# Mutating a minibinder against the CTCK domain of CCN family member 3

The target is the CTCK domain of Xenopus laevis CCN family member 3.

Target sequence: CVRVRKTTKPIHFHYKNCTSVQPYKPKFCGQCSDGRCCTPHSTKTMHVEFVCPQKRIVKKPVMVISTCVCHYNCP

Starting binder, the first baseline: GVERVEQADANPKSGIFYIVVLERINGELVRVHVIIKLSEKKAIRKQLRLLRRLKKAKRSELSRILREIIKFGEENGEVTIIYEPLSQ

This is the structural model for those sequences.
Amino acid sequence: CVRVRKTTKPIHFHYKNCTSVQPYKPKFCGQCSDGRCCTPHSTKTMHVEFVCPQKRIVKKPVMVISTCVCHYNCP
Amino acid sequence: GVERVEQADANPKSGIFYIVVLERINGELVRVHVIIKLSEKKAIRKQLRLLRRLKKAKRSELSRILREIIKFGEENGEVTIIYEPLSQ
Repeated sequence: CVRVRKTTKPIHFHYKNCTSVQPYKPKFCGQCSDGRCCTPHSTKTMHVEFVCPQKRIVKKPVMVISTCVCHYNCP
Repeated sequence: GVERVEQADANPKSGIFYIVVLERINGELVRVHVIIKLSEKKAIRKQLRLLRRLKKAKRSELSRILREIIKFGEENGEVTIIYEPLSQ
């Protein structure tokens, strides 16, 4: 599988009315060269600080894709 | 609302679901990535049924079904939603 970054620039995470303090380049699953679907195989947890309304800062675990795998059992 | 599904995939062994849609928010199209992880086999099977409904759905139904998928994921596991601005 080819992992696909979303942009050349990092993006901010959003949670409810909150926006991450720092931007990130999260990984996403791309395509397989042989037409199989490329799907997430594992995730990992990133700890991300968010700024919320009234300048409130919260730290929240964010699940992101870690690895991808090719397979035919596509939904 | 959601205008198109770009990707709707799952790995039943890992319990991880990955959905990418184009959604119009305040007149602007945004690519929305939805990542869901479920651990229980019964929950994974139910989420797979919802995912199949999303793939067969008419455009007018996409937003409702996607909200149902997200709600089920939040109640039964972990959900991450990532908003990607389309080009400047």

Every structure and binding effect here is computed rather than measured.

## Variant 1

Would His33Tyr with Thr80Ser hurt how this binder sticks to the target?

Result: No, the pair is predicted to help, and it becomes the baseline. On strand 3, Tyr33 lies against target Phe28 as histidine does. On strand 4, Ser80 keeps threonine's hydrogen bond to the backbone of target Met63. Binder Asp9, Asn11 and Pro12 gain contacts farther away, but neither mutation can be credited alone.

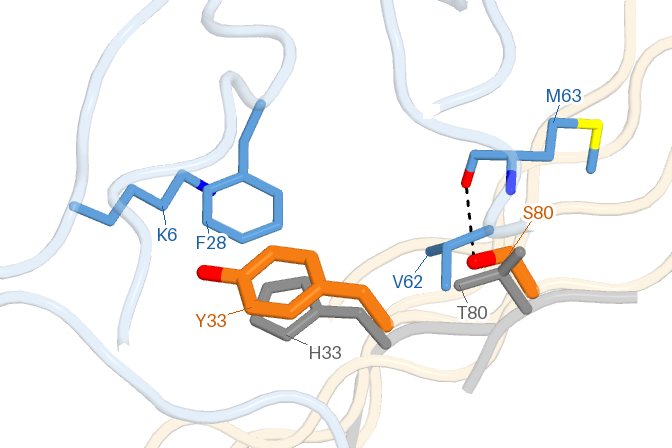
Thr80Ser and His33Tyr, with old side chains gray, new ones orange, and target Lys6, Phe28, Val62 and Met63 blue. Dashes in these pictures mark polar contacts in a single prediction; the discussion ignores those that don't recur across predictions.

## Variant 2

Following Tyr83Asn, how does the binder compare with the baseline?

Result: It is predicted to bind comparably, so the baseline stands. Tyr83 on strand 4 rests against target His14, whereas asparagine only grazes target Ile11. The ring seems dispensable, though a new salt bridge from binder Glu84 to target Lys6 may compensate.

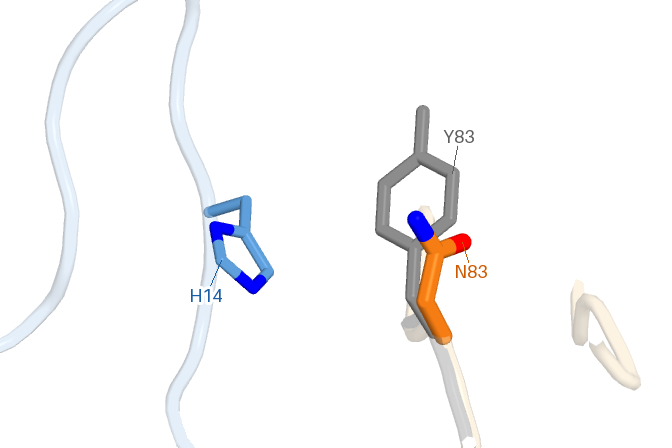
Tyr83Asn beside target His14.

## Variant 3

What is the call on Ile82Val: keep, cut, or indifferent?

Result: Cut; predicted binding worsens. This strand 4 position meets target Phe13 and Phe28 with either side chain. Valine is one carbon smaller and probably fills the space beside those hydrophobic rings less completely.

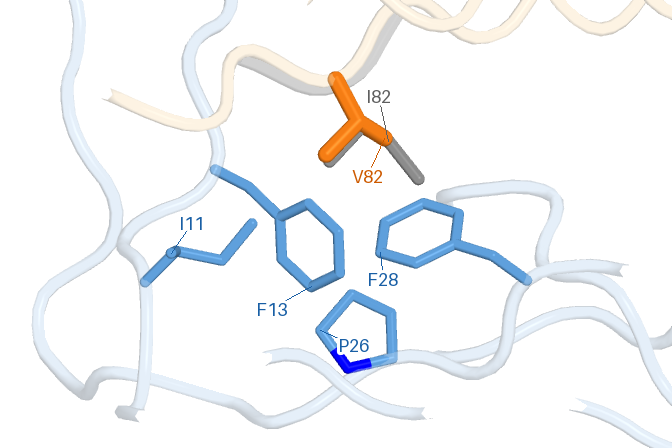
Ile82Val with target Ile11, Phe13, Pro26 and Phe28.

## Variant 4

Would Asp9Tyr weaken the binder's hold on the target?

Result: Yes, it is predicted to hurt, and is dropped. Asp9 on strand 1 touches target Cys37 and Thr39; tyrosine keeps only the latter. Binder Asn11 and Pro12 trade target His71 and Asn73 for other partners, suggesting that the bulky ring displaces this stretch.

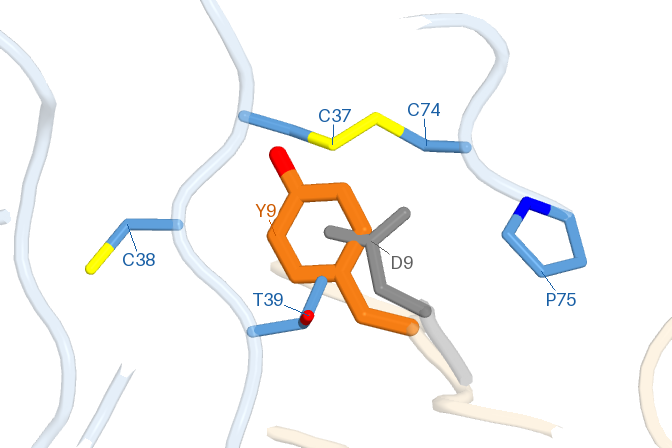
Asp9Tyr with target Cys37, Cys38, Thr39, Cys74 and Pro75.

## Variant 5

How does binding compare with the baseline after Glu78Tyr and Ile81Leu?

Result: It is predicted to be worse, so both are discarded. On strand 4, position 78 still contacts target Met63, and position 81 still just brushes target His14. Binder Asp9 loses target Thr39, but the contacts offer no clear explanation.

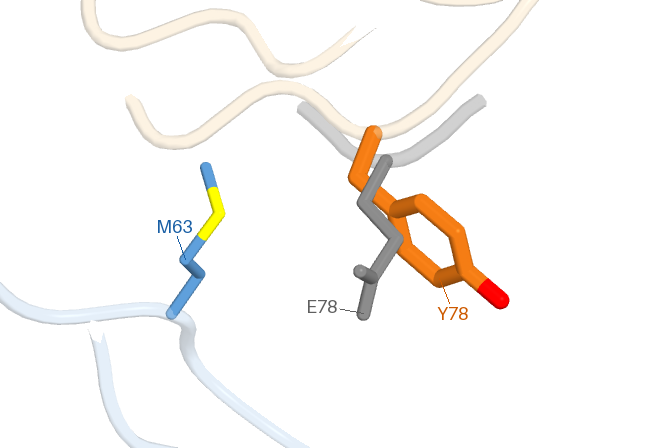
Glu78Tyr beside target Met63.

## Variant 6

Keep, cut, or indifferent: which fits Asp9Leu?

Result: Indifferent; modelled binding is flat, and Asp9 stays. Like tyrosine, leucine retains target Thr39 and loses target Cys37, but it leaves binder Asn11 against target His71. Position 9 apparently needs no negative charge, which points to size or shape as tyrosine's problem.

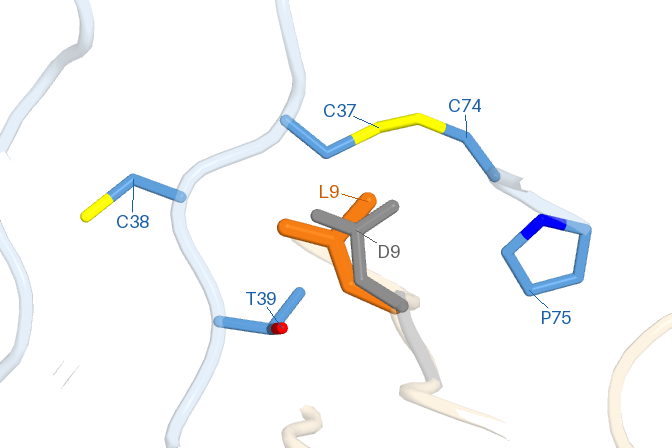
Asp9Leu with target Cys37, Cys38, Thr39, Cys74 and Pro75.

## Variant 7

Would Ile16Val with Leu51Met hurt binding?

Result: Yes, it is predicted to hurt slightly, so the baseline stands. Val16 on strand 2 retains isoleucine's contact with target Pro40. On helix 1, Met51 scarcely reaches target Pro75, which leucine rests against. Looser hydrophobic packing at either site could be responsible.

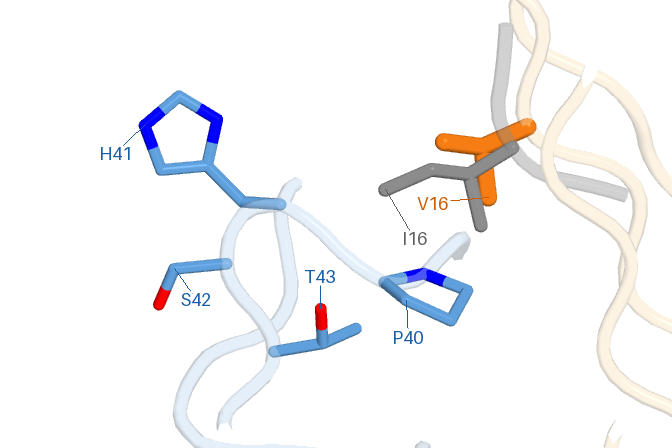
Ile16Val with target Pro40, His41, Ser42 and Thr43.

## Variant 8

Following Ala10Tyr, how does the binder compare with the baseline?

Result: It is predicted to bind better and becomes the baseline. Ala10 on strand 1 only skims the target, whereas tyrosine settles against target Pro75. Aromatic rings pair well with proline's ring, a plausible source of the gain. Binder Tyr33 and Lys37 also gain hydrogen bonds to target Arg5 and Thr43, respectively.

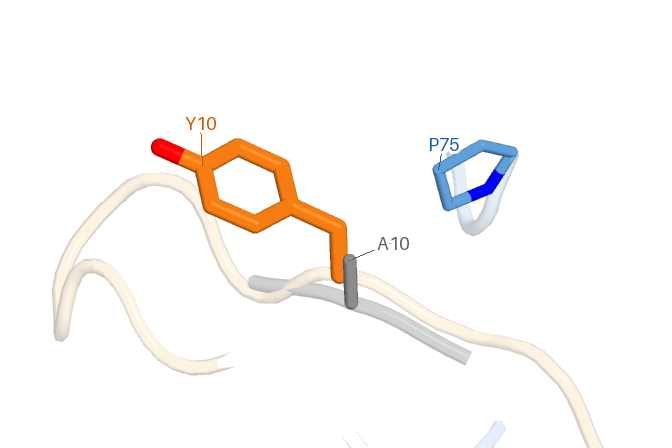
Ala10Tyr beside target Pro75.

## Variant 9

What is the call on Ser14Gly with Leu48Val: keep, cut, or indifferent?

Result: Cut; predicted binding probably worsens. Binder Ser14, in a loop, hydrogen-bonds to the backbone of target Pro40 and touches target His41. Glycine does neither and may loosen the loop. On helix 1, Val48 also loses leucine's faint contact with target Pro75, so the cause is not isolated.

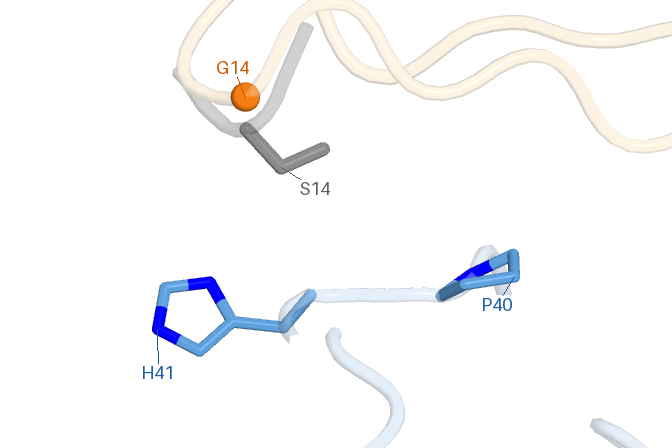
Ser14Gly with target Pro40 and His41.

## Variant 10

Would Lys55Val with Ser80Leu hurt how the binder sticks?

Result: Yes, it is predicted to hurt greatly, and both are dropped. Lys55 on helix 1 lies against target Pro75 and hydrogen-bonds to its backbone; valine makes no lasting contact. Leu80 gives up target Met63, hydrogen bond included, for target Phe13. Leucine may be too large for serine's place, although either mutation could drive the loss.

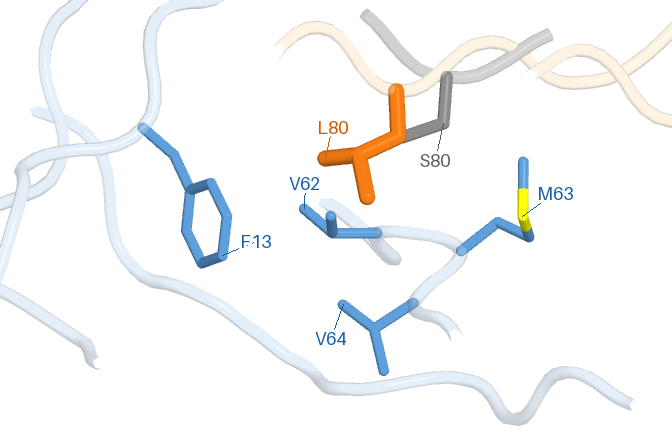
Ser80Leu with target Phe13, Val62, Met63 and Val64.

## Variant 11

After Lys37Ile and Ile82Trp, how does binding compare with the baseline?

Result: It is predicted to be far worse, so neither is kept. Ile37 on strand 3 still touches target Met63 but cannot make lysine's hydrogen bond to target Thr43. Trp82 spreads beyond target Phe13 and Phe28 to target Ile11, Pro26 and Ile65. Wider contact need not mean better fit: the large ring may crowd the patch, though its effect is not separated from that of Lys37Ile.

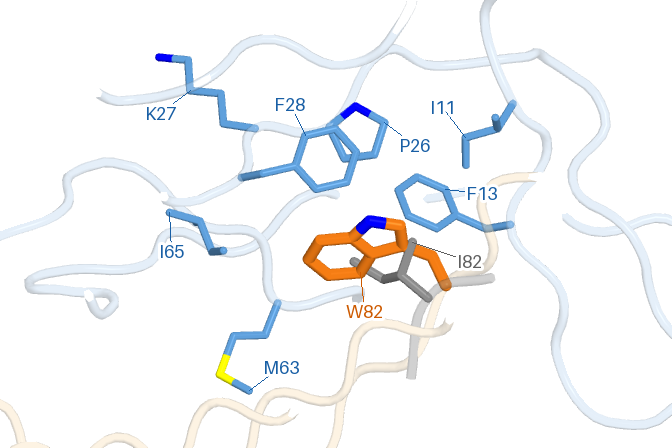
Ile82Trp with target Ile11, Phe13, Pro26, Phe28 and Ile65.

## Variant 12

Keep, cut, or indifferent: which fits Gly73Ala with Glu78Asp?

Result: Indifferent; computed binding is flat, and the baseline stands. Position 73 on helix 2 has no stable target contact either way. Asp78 preserves glutamate's charge and its contact with target Met63, so the shorter acid appears sufficient.

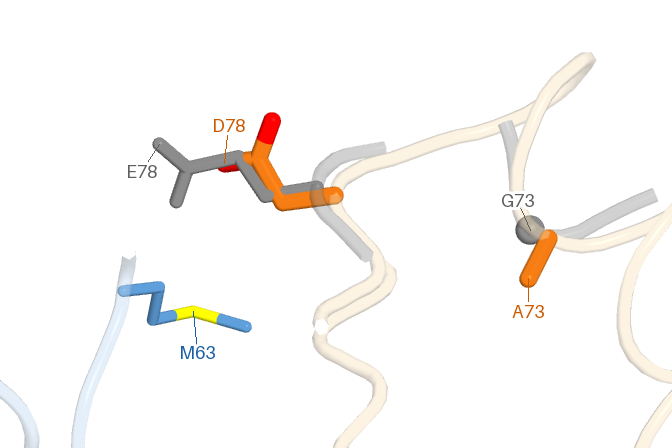
Glu78Asp and Gly73Ala, shown with target Met63.

## Variant 13

Would Ser80Thr hurt binding?

Result: No, no real effect is predicted, and Ser80 stays. Both small hydroxyl-bearing residues touch target Met63 and hydrogen-bond to its backbone. This reversal suggests that Thr80Ser alone does not explain variant 1, although the baseline has since changed.

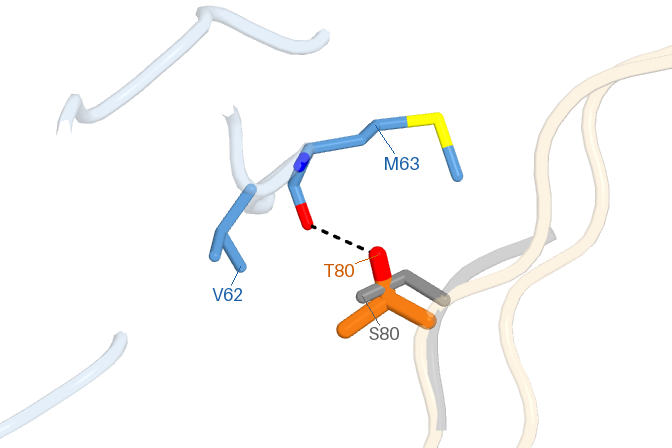
Ser80Thr with target Val62 and Met63.

## Variant 14

Following Lys13Glu and Tyr33His, how does the binder compare with the baseline?

Result: It is predicted to bind slightly better and becomes the baseline. His33 stays against target Phe28 but loses tyrosine's hydrogen bond to target Arg5. Binder loop position 13 has no persistent contact before or after. Glutamate might suit this positively charged target at a distance, but the contacts do not settle which mutation helps.

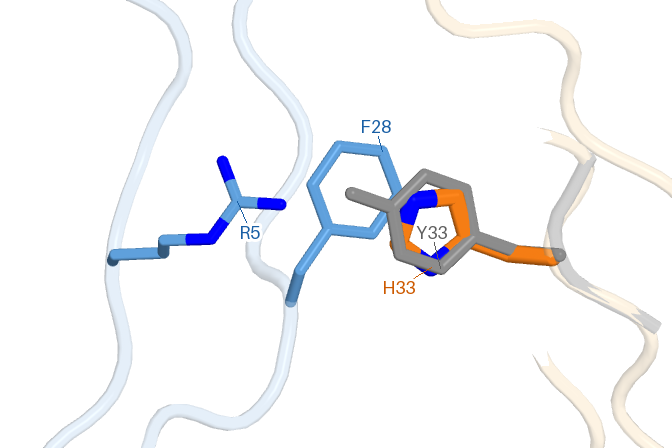
Tyr33His with target Arg5 and Phe28.

## Variant 15

What is the call on Asn11Tyr: keep, cut, or indifferent?

Result: Indifferent; predicted binding is flat, so Asn11 remains on strand 1. Tyrosine gives up a hydrogen bond to target Thr39 while lying across target Thr39, His41, Val69 and His71. Binder Ser14 loses its hold on target Pro40 and His41, so gains and losses may cancel.

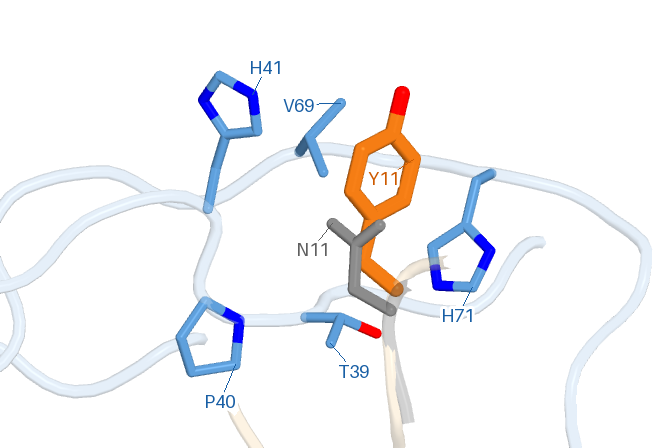
Asn11Tyr with target Thr39, Pro40, His41, Val69 and His71.

## Variant 16

Would Ser80Val weaken the binder's hold?

Result: No, little change is expected, and the baseline stands. Valine loses the hydrogen bond to the backbone of target Met63 but nestles against target Val62 and Met63. That bond seems replaceable by compact hydrophobic contact.

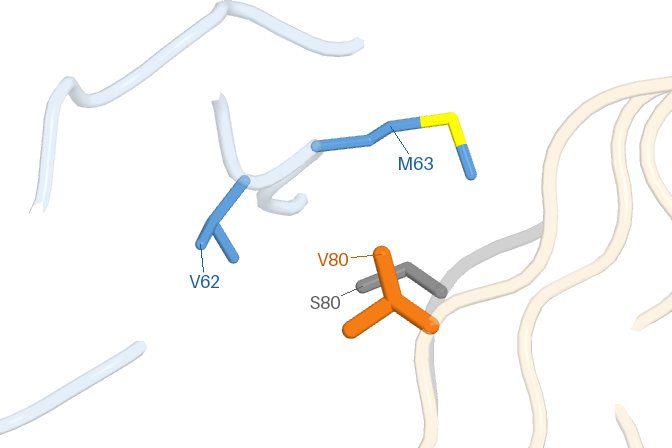
Ser80Val with target Val62 and Met63.

## Variant 17

How does binding compare with the baseline after Ile16Phe and Ser80Thr?

Result: It is predicted to be comparable, and neither is adopted. Phe16 extends from target Pro40 to target His41, Ser42 and Thr43, while Thr80 keeps serine's contacts. Binder Lys37 loses its hydrogen bond to target Thr43, perhaps offsetting the added surface.

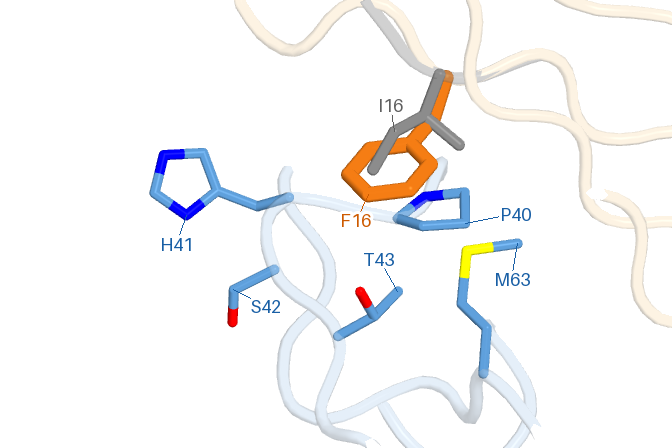
Ile16Phe with target Pro40, His41, Ser42, Thr43 and Met63.

## Variant 18

Keep, cut, or indifferent: which fits Ile16His with Glu84Leu?

Result: Indifferent; modelled binding is flat, and the baseline stands. His16 adds hydrogen bonds to target Thr43 and the backbone of target Pro40. On strand 4, Leu84 exchanges a salt bridge with target Arg5 for hydrophobic contact with target Ile11. Binder Lys37 and Lys55 lose hydrogen bonds, so the trades may balance.

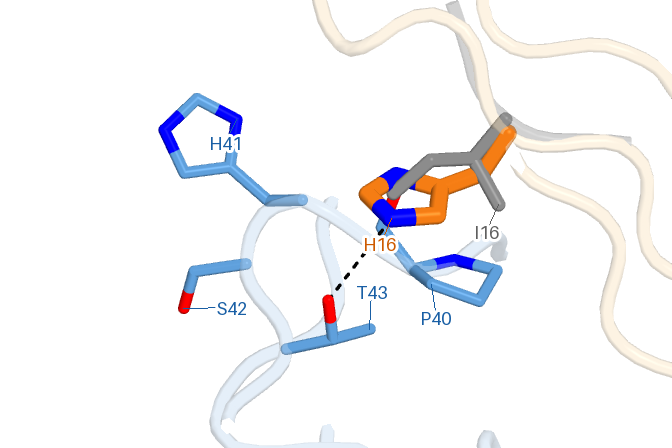
Ile16His with target Pro40, His41, Ser42 and Thr43.

## Variant 19

Would His33Tyr with Ser39Lys hurt binding?

Result: No, no real effect is predicted, and neither is adopted. Tyr33 keeps target Phe28 and regains the hydrogen bond to target Arg5, while binder loop position 39 stays out of steady contact. Binder Leu48 and Lys55 lose target Pro75. Taken with variant 14, this suggests that tyrosine has no consistent advantage over histidine.

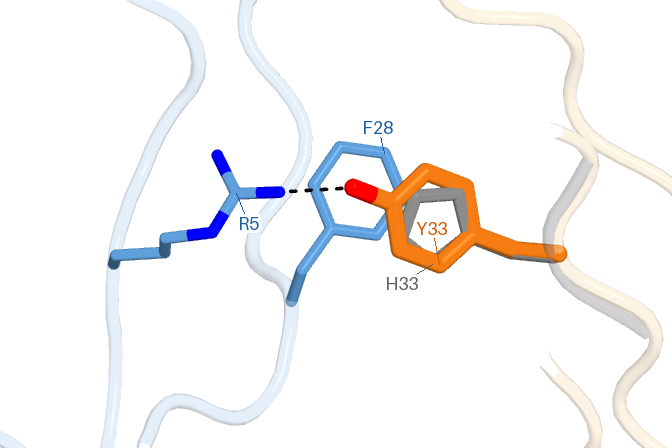
His33Tyr with target Arg5 and Phe28.

## What the target wants from a binder

The best design is variant 14, which differs from the start by Ala10Tyr, Lys13Glu and Thr80Ser. It is predicted to bind far better than the start, with a confidently modelled interface.

Final sequence: GVERVEQADYNPESGIFYIVVLERINGELVRVHVIIKLSEKKAIRKQLRLLRRLKKAKRSELSRILREIIKFGEENGEVSIIYEPLSQ

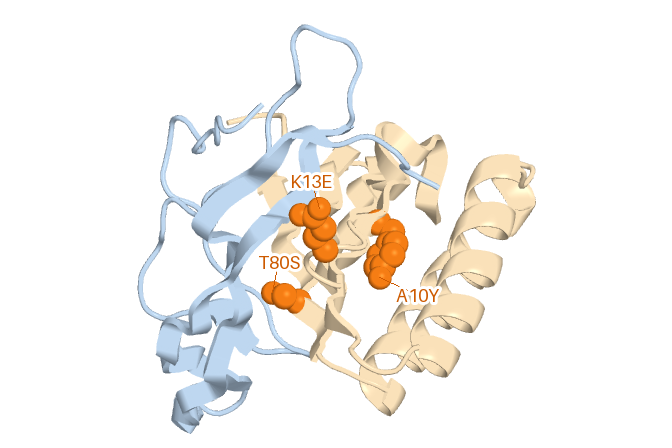
The final complex, with the target pale blue, the binder pale orange, and side chains that differ from the start as orange spheres.

The predictions favor a binder sheet that covers the target's hydrophobic residues with side chains of matching size. Binder Ile82 meets target Phe13 and Phe28, histidine or tyrosine at binder position 33 also meets target Phe28, and serine, threonine or valine at binder position 80 fits beside target Met63. Binder Tyr18 and Ile35, never mutated, cover target Ile65.

The clearest single predicted gain is tyrosine at binder position 10, against target Pro75. Binder Ser14 is probably worth preserving for its hydrogen bond to target Pro40, while binder position 16 appears to accept isoleucine, phenylalanine or histidine, and position 78 either acid.

On the binder, the predictions disfavor valine at 82 and tyrosine at 9. Paired mutations also warn against enlarging position 80 to leucine or 82 to tryptophan, and against making Lys37 or Lys55 hydrophobic, though the blame cannot be divided. Extra contacts alone do not reliably improve predicted binding, especially when existing hydrogen bonds are lost in exchange.